Designing a nanobody against a bacterial DUF4160 domain-containing protein

Target, the DUF4160 domain-containing protein: MPVLARFYGMVVKMYLQGKEHGMAHIHVIYGECAGVIDVKTGQMLEGDLPAKALTMVREWTAANRDALLEMWETQSFRQLLPLE

Starting nanobody: EVQLLESGGGEVQPGGSLRLSCAASGFISDNNVMSWYRQAPGKQREWVSVIFKGGRTAYAESVKGRFTISRDNAKNTLYLQMSSLRAEDTAVYYCARLKRTRGAYTVESWGQGTLVTVKP

The site spans a target loop, Phe77 to Glu84, and a nearby helical stretch around Ala63. At the start, the binder's framework meets target Glu70 and Arg78 to Pro82. Binder Val50 and Leu98 rest against target Leu81, while binder Phe52 and Tyr105 reach target Glu84.

Numbering is sequential along each chain, without an antibody scheme, and residues are the binder's unless marked as the target's. All structures and binding effects here are computed rather than measured. Each step mutates the parent sequence, meaning the best design so far.

1. What does p.Leu98His do in CDR3? Prediction: the variant ranks lower. Leu98 lies against target Leu81, whereas the histidine variant cannot be placed reliably. Breaking up a hydrophobic pair may be costly in this background.

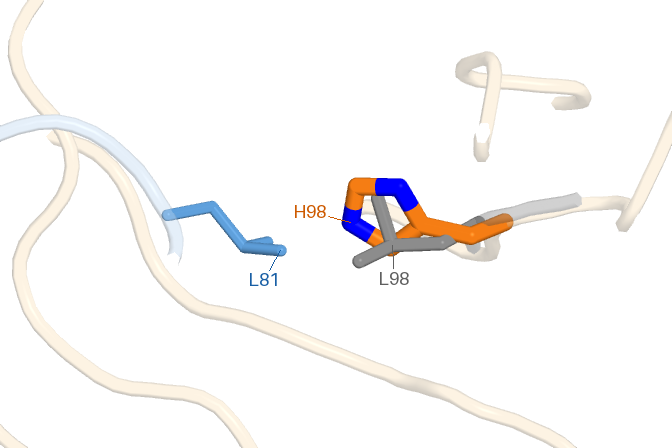
Mutation p.Leu98His, overlaid on the parent's pose, with the old side chain gray, the new one orange and target Leu81 blue. Only one of the repeated predictions is pictured each time, with dashes for its possible hydrogen bonds; a bond that most other predictions lack is treated as absent in the text.

2. What about p.Leu98His + p.Arg102His + p.Ala104Asn, all in CDR3? Prediction: the variant ranks higher and becomes the parent sequence. His98 contacts target Leu81, and His102 has no steady partner where arginine grazed target Glu59. Asn104 replaces alanine's marginal contacts with hydrogen bonds to the backbone of target Arg65 and Asp66. The pose shifts, trading framework contacts at target Glu70 and Arg78 for new ones at target Gln79. No single mutation can take the credit.

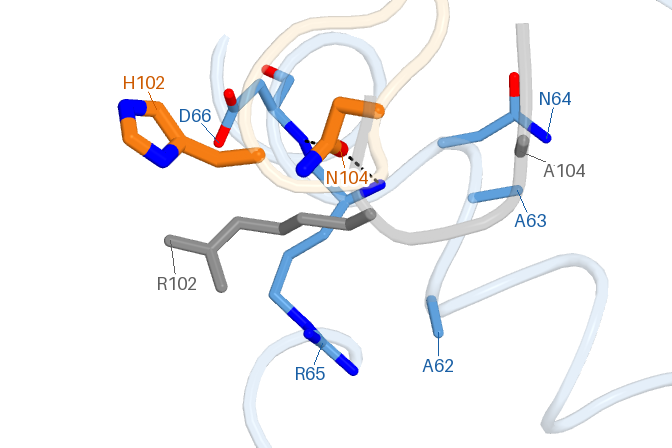
Mutations p.Arg102His + p.Ala104Asn with target Ala62 to Asp66, the earlier binder overlaid on the variant's pose.

3. How does p.Arg56His + p.Gly103Tyr + p.Tyr105Ile fare? Prediction: it ranks far lower. In the parent, Arg56 of CDR2 contacts target Tyr8 and Glu84. In CDR3, Gly103 skims the helix and Tyr105 makes a backbone hydrogen bond with target Ala63. The variant has no dependable binding geometry, so the cause stays open.

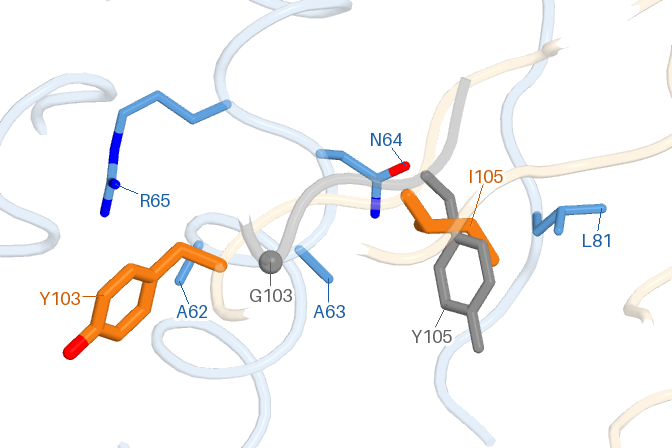
Mutations p.Gly103Tyr + p.Tyr105Ile with target Ala62 to Arg65 and Leu81.

4. What follows from p.Val50Leu + p.Gly103Val + p.Asn104His? Prediction: modelled affinity decreases sharply. Val50 in CDR2 sits against target Leu81 and Pro82, while Gly103 and Asn104 face the helix. All three replacements are larger, so crowding is plausible, but there is no reliable complex to confirm it.

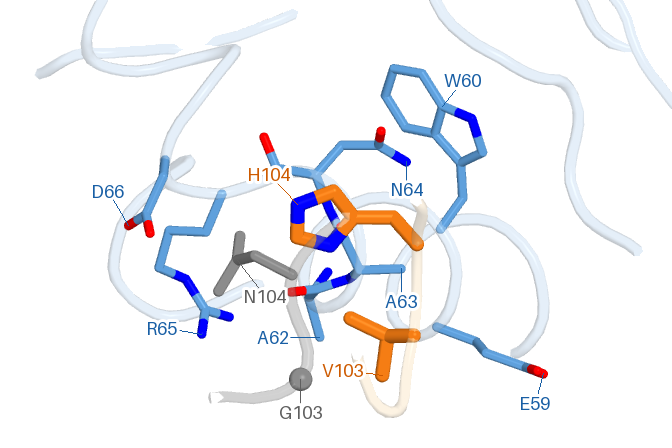
Mutations p.Gly103Val + p.Asn104His on the parent's pose, with target Trp60 and Ala62 to Asp66.

5. And p.Arg56Asn + p.Gly103Asp + p.Asn104Tyr? Prediction: the computed effect is strongly negative. The mutations remove a positive charge near target Glu84, a flexible glycine beside the helix, and the asparagine bonded to that helix's backbone. Any of these could matter, and the variant's placement is uncertain.

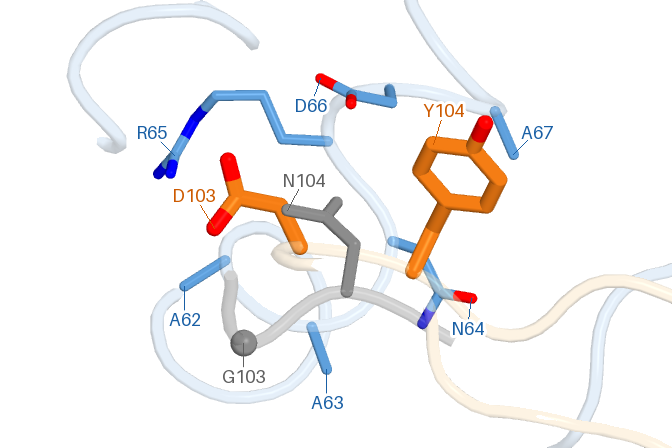
Mutations p.Gly103Asp + p.Asn104Tyr with target Ala62 to Ala67.

6. What happens in CDR1 with p.Ser35Gln? Prediction: the variant ranks much lower. Ser35 only brushes target Leu81, and with glutamine no convincing complex emerges. There may be too little room here for a longer side chain.

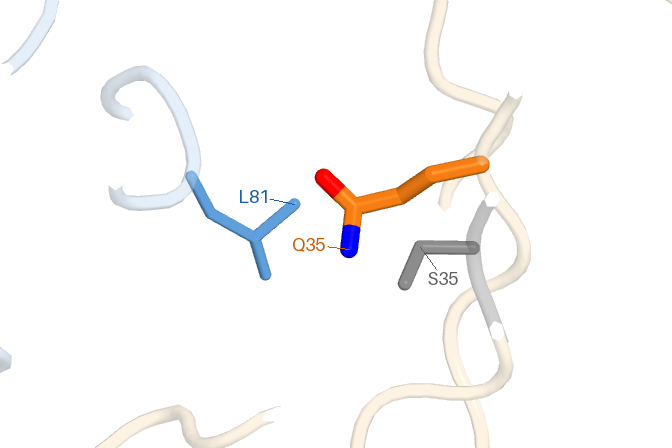
Mutation p.Ser35Gln with target Leu81.

7. Where does p.Phe52His + p.Asn104Gln + p.Tyr105Met land? Prediction: it ranks far lower than the parent sequence. Phe52 in CDR2 leans on target Glu84, while Asn104 and Tyr105 bond to the helix backbone. Both parts of the site are affected at once, and without a trustworthy pose their contributions are unclear.

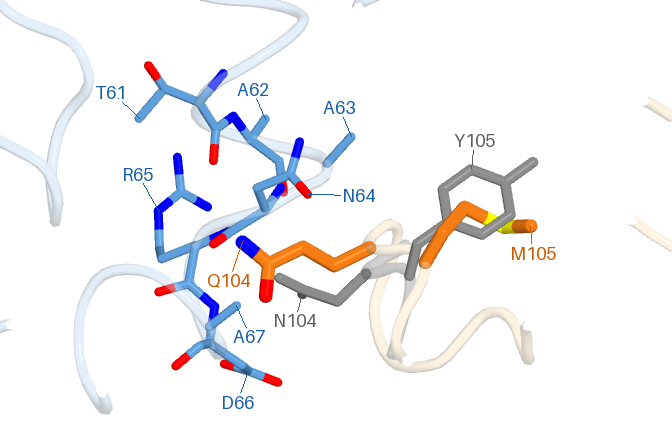
Mutations p.Asn104Gln + p.Tyr105Met on the parent's pose, with target Thr61 to Ala67.

8. What does p.Asn104Asp, an amide changed to an acid, do? Prediction: modelled affinity increases greatly, giving a new parent sequence. Asp104 gives up the hydrogen bonds to target Arg65 and Asp66 and merely grazes target Ala63. Meanwhile Tyr105 settles against target Ala63 and Asn64, and Trp47 against target Leu81, although Val50 loses target Pro82. Repulsion from target Asp66 may nudge CDR3 into a better fit. A residue can lose contacts while its neighbours benefit.

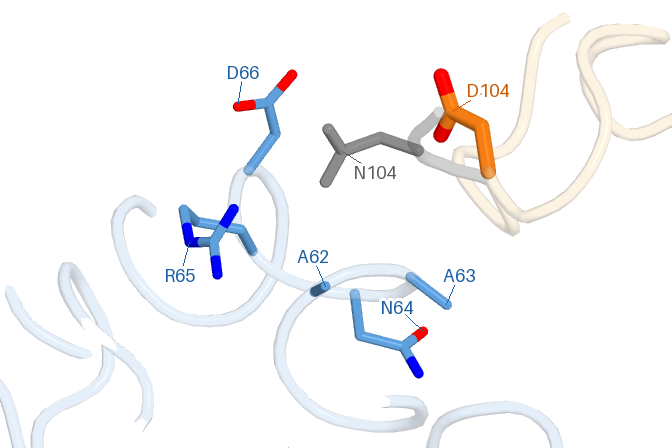
Mutation p.Asn104Asp with target Ala62 to Asp66.

9. How about p.Ser35Thr + p.Arg56Lys + p.Ala58Val, across CDR1 and CDR2? Prediction: the computed effect is strongly negative. Arg56 now forms a salt bridge with target Glu84, which lysine scarcely reaches despite its equal charge. Thr35 still brushes target Leu81, and Val58 loses alanine's faint contact with target Pro82. Lys99 gains a salt bridge to target Asp66, but Asp104 also approaches that acid. The lost bridge and this repulsion are both plausible causes.

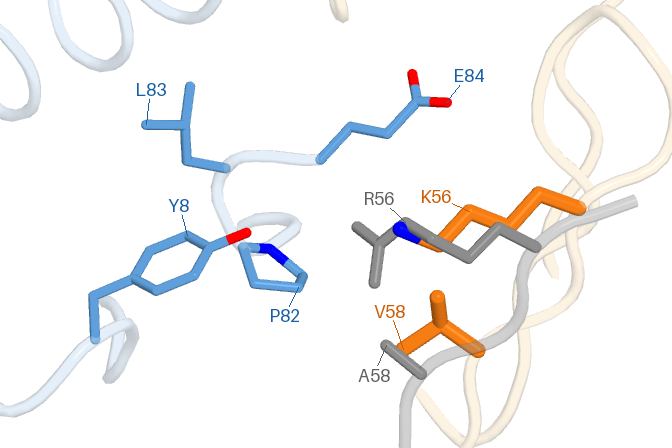
Mutations p.Arg56Lys + p.Ala58Val with target Tyr8 and Pro82 to Glu84.

10. What is the effect of p.Phe52Leu? Prediction: expected affinity decreases steeply. The phenylalanine ring lies against target Glu84, and the leucine variant finds no reliable placement. Hydrophobicity alone seems insufficient, which suggests a need for a broad, flat surface.

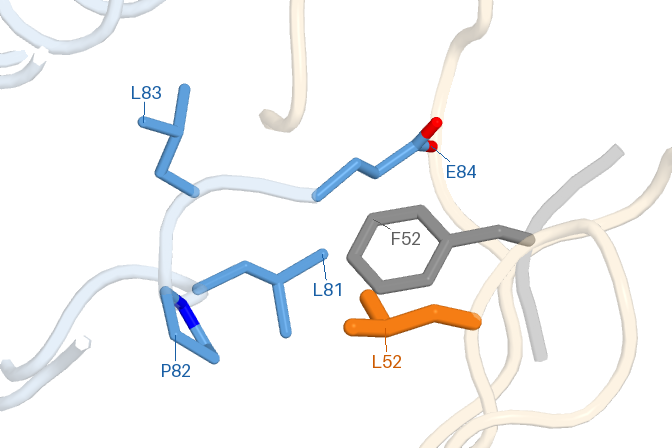
Mutation p.Phe52Leu with target Leu81 to Glu84.

11. What comes of p.Arg56Asn + p.Gly103Met + p.Tyr105Leu? Prediction: the variant ranks far lower. It adopts a different pose, with Asn56 at target Leu45, Met103 against target Ala34 to Val36 and Glu46, and Leu105 at target His25. These new contacts apparently cannot replace the Arg56 salt bridge and Tyr105's hold on both helix and loop.

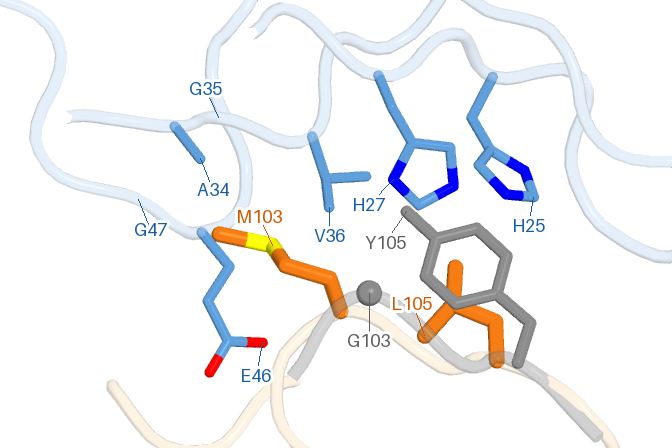
Mutations p.Gly103Met + p.Tyr105Leu with target His25, Ala34 to Val36 and Glu46, the parent overlaid on the variant's pose.

12. And p.Phe52Trp? Prediction: the computed effect is positive, and this variant becomes the parent sequence. Tryptophan keeps the contact with target Glu84 and also reaches target Leu81. Its larger ring system probably covers more of the loop while retaining the flat face that leucine lacks.

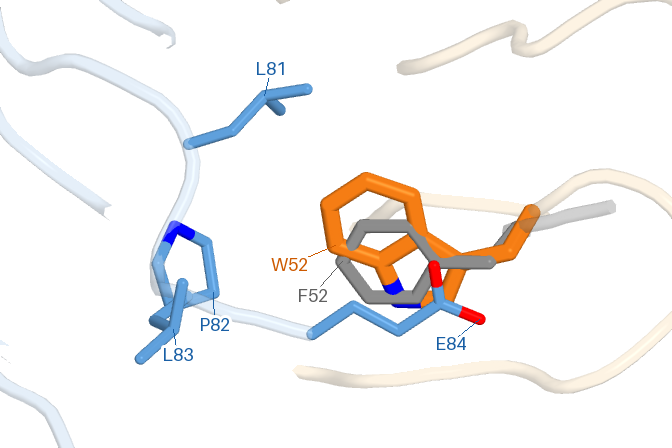
Mutation p.Phe52Trp with target Leu81 to Glu84.

13. How does CDR3 respond to p.Lys99Arg + p.Gly103Ser + p.Tyr105Val? Prediction: modelled affinity decreases. Arg99 forms a salt bridge with target Asp66 where lysine had no steady partner, and Ser103 remains peripheral. Val105 keeps the contacts with target Ala63 and Leu81 but loses those with target Asn64 and Glu84. The added bridge seems not to compensate for tyrosine's lost reach.

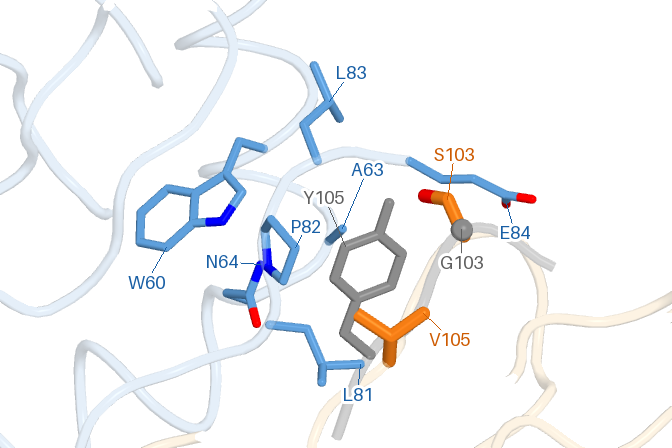
Mutations p.Gly103Ser + p.Tyr105Val with target Trp60, Ala63, Asn64 and Leu81 to Glu84.

14. What about p.Trp52Arg + p.Lys99Tyr + p.Val107Asp? Prediction: it ranks much lower. Charged residues replace Trp52, which covers target Leu81 and Glu84, and Val107 of CDR3, which grazes target Arg78. Lys99 has no stable contact to lose. The complex becomes uncertain, and the missing tryptophan is one possible reason.

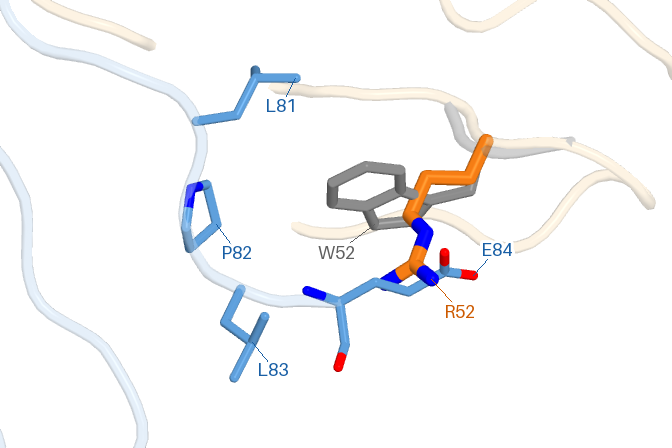
Mutation p.Trp52Arg on the parent's pose, with target Leu81 to Glu84.

15. What does p.Trp52Lys do by itself? Prediction: the computed effect is strongly negative. Lysine could in principle pair with target Glu84, yet no credible pose results. Together with the leucine variant, this suggests that position 52 needs a large aromatic surface more than a complementary charge.

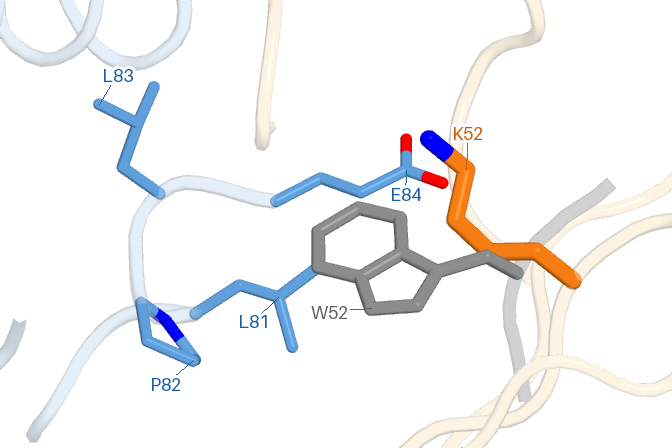
Mutation p.Trp52Lys on the parent's pose, with target Leu81 to Glu84.

16. What if p.His98Leu restores the starting residue? Prediction: expected affinity decreases greatly. Leucine still contacts target Leu81, but the pose shifts. Arg45 and Trp47 lose their backbone hydrogen bonds to target Gln79, and Glu61 bonds there instead, as it did at the start. Histidine, unfavorable in step 1, now seems to support the framework's position, so its value depends on the surrounding sequence.

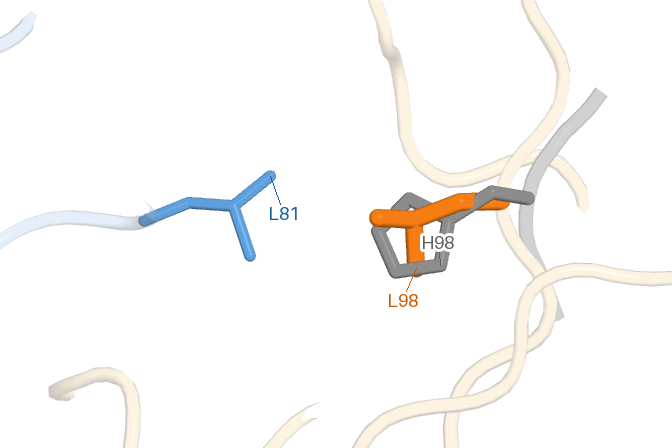
Mutation p.His98Leu with target Leu81, the parent overlaid on the variant's pose.

17. What changes when p.Tyr105Phe removes a hydroxyl group? Prediction: the variant ranks far lower. Phe105 stays on target Ala63 but loses the hydrogen bond to target Glu84's backbone and the contacts with target Asn64 and Leu81. New contacts from Lys99 to target Asp66 and Thr106 to target Asn64 do not compensate. The hydroxyl probably anchors the ring between helix and loop.

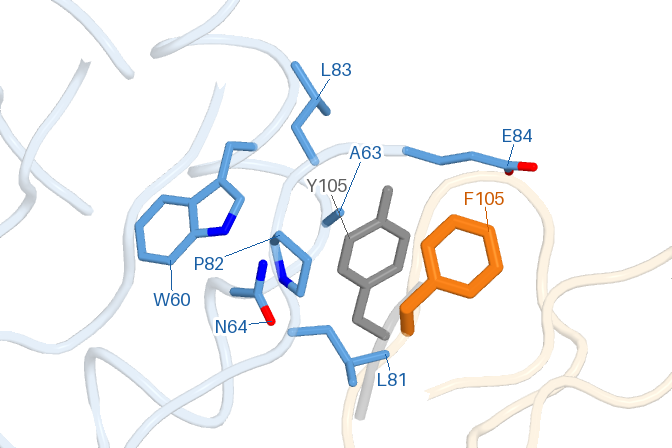
Mutation p.Tyr105Phe with target Trp60, Ala63, Asn64 and Leu81 to Glu84.

18. How does p.His98Ile compare? Prediction: modelled affinity decreases sharply. Isoleucine also touches target Leu81, but Trp47 loses that residue, and Tyr105 loses target Asn64 and its bond to target Glu84. Asp104 gains contact with target Asp66. As with leucine, the cost appears to arise elsewhere in the interface.

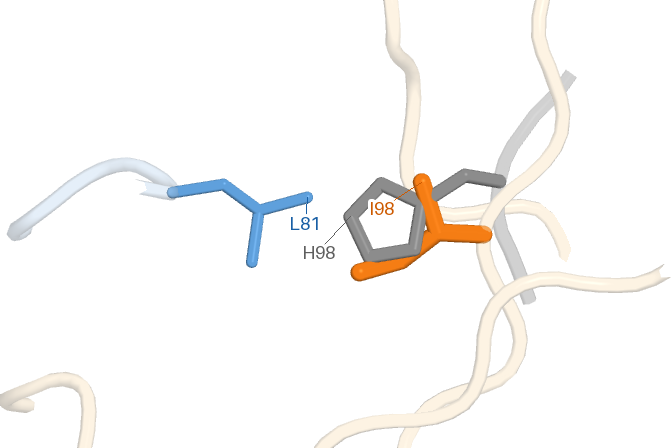
Mutation p.His98Ile with target Leu81.

19. What results from p.Val33Tyr + p.Val50Met + p.Arg56Glu? Prediction: the computed effect is strongly negative. Val33 in CDR1 skims target Leu81 and Val50 presses against it, so larger residues may crowd it. Glu56 also puts an acid where arginine paired with target Glu84. With no reliable complex, both explanations remain tentative.

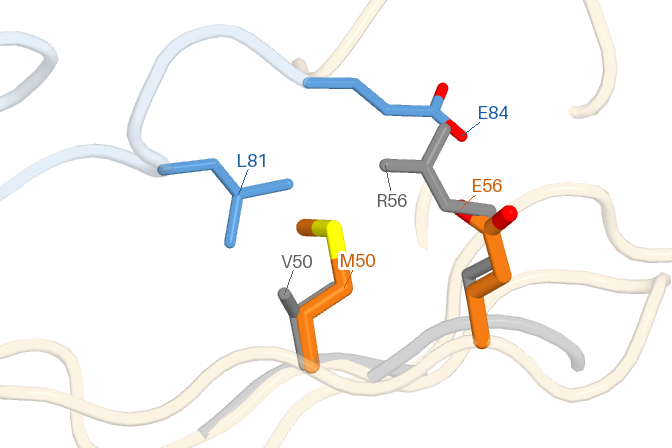
Mutations p.Val50Met + p.Arg56Glu on the parent's pose, with target Leu81 and Glu84.

The best design overall comes from step 12 and carries p.Phe52Trp + p.Leu98His + p.Arg102His + p.Ala104Asp. It ranks far higher than the start, and its interface is predicted with confidence.

Final nanobody: EVQLLESGGGEVQPGGSLRLSCAASGFISDNNVMSWYRQAPGKQREWVSVIWKGGRTAYAESVKGRFTISRDNAKNTLYLQMSSLRAEDTAVYYCARHKRTHGDYTVESWGQGTLVTVKP

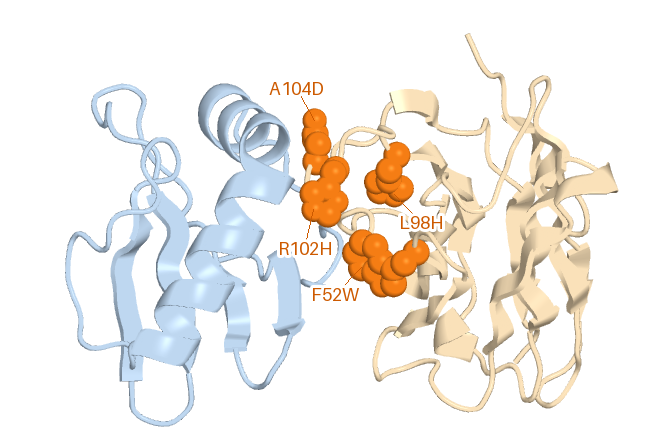
The final complex, with the target pale blue, the binder pale orange and side chains that differ from the start as orange spheres.

So what does this target want from a binder? The predictions favor surrounding target Leu81 with Trp47, Val50, Trp52, His98 and Tyr105. The framework holds the adjoining loop, with Arg45 and Trp47 making backbone hydrogen bonds to target Gln79 and Trp110 resting on target Arg78.

Single mutations give the clearest predicted preferences: a large aromatic residue at 52, tyrosine with its hydroxyl at 105, aspartate over asparagine at 104 and, in this background, histidine at 98. Arginine at 56 appears to suit target Glu84, and glycine at 103 may suit the spot beside the helix, though neither is varied alone.

The predictions disfavor leucine or lysine at 52, leucine or isoleucine at 98 in the final setting, and extra bulk at 35. They also caution against chasing contacts with target Asp66, since the higher-ranking arrangement leaves it free and keeps Tyr105 spanning helix and loop.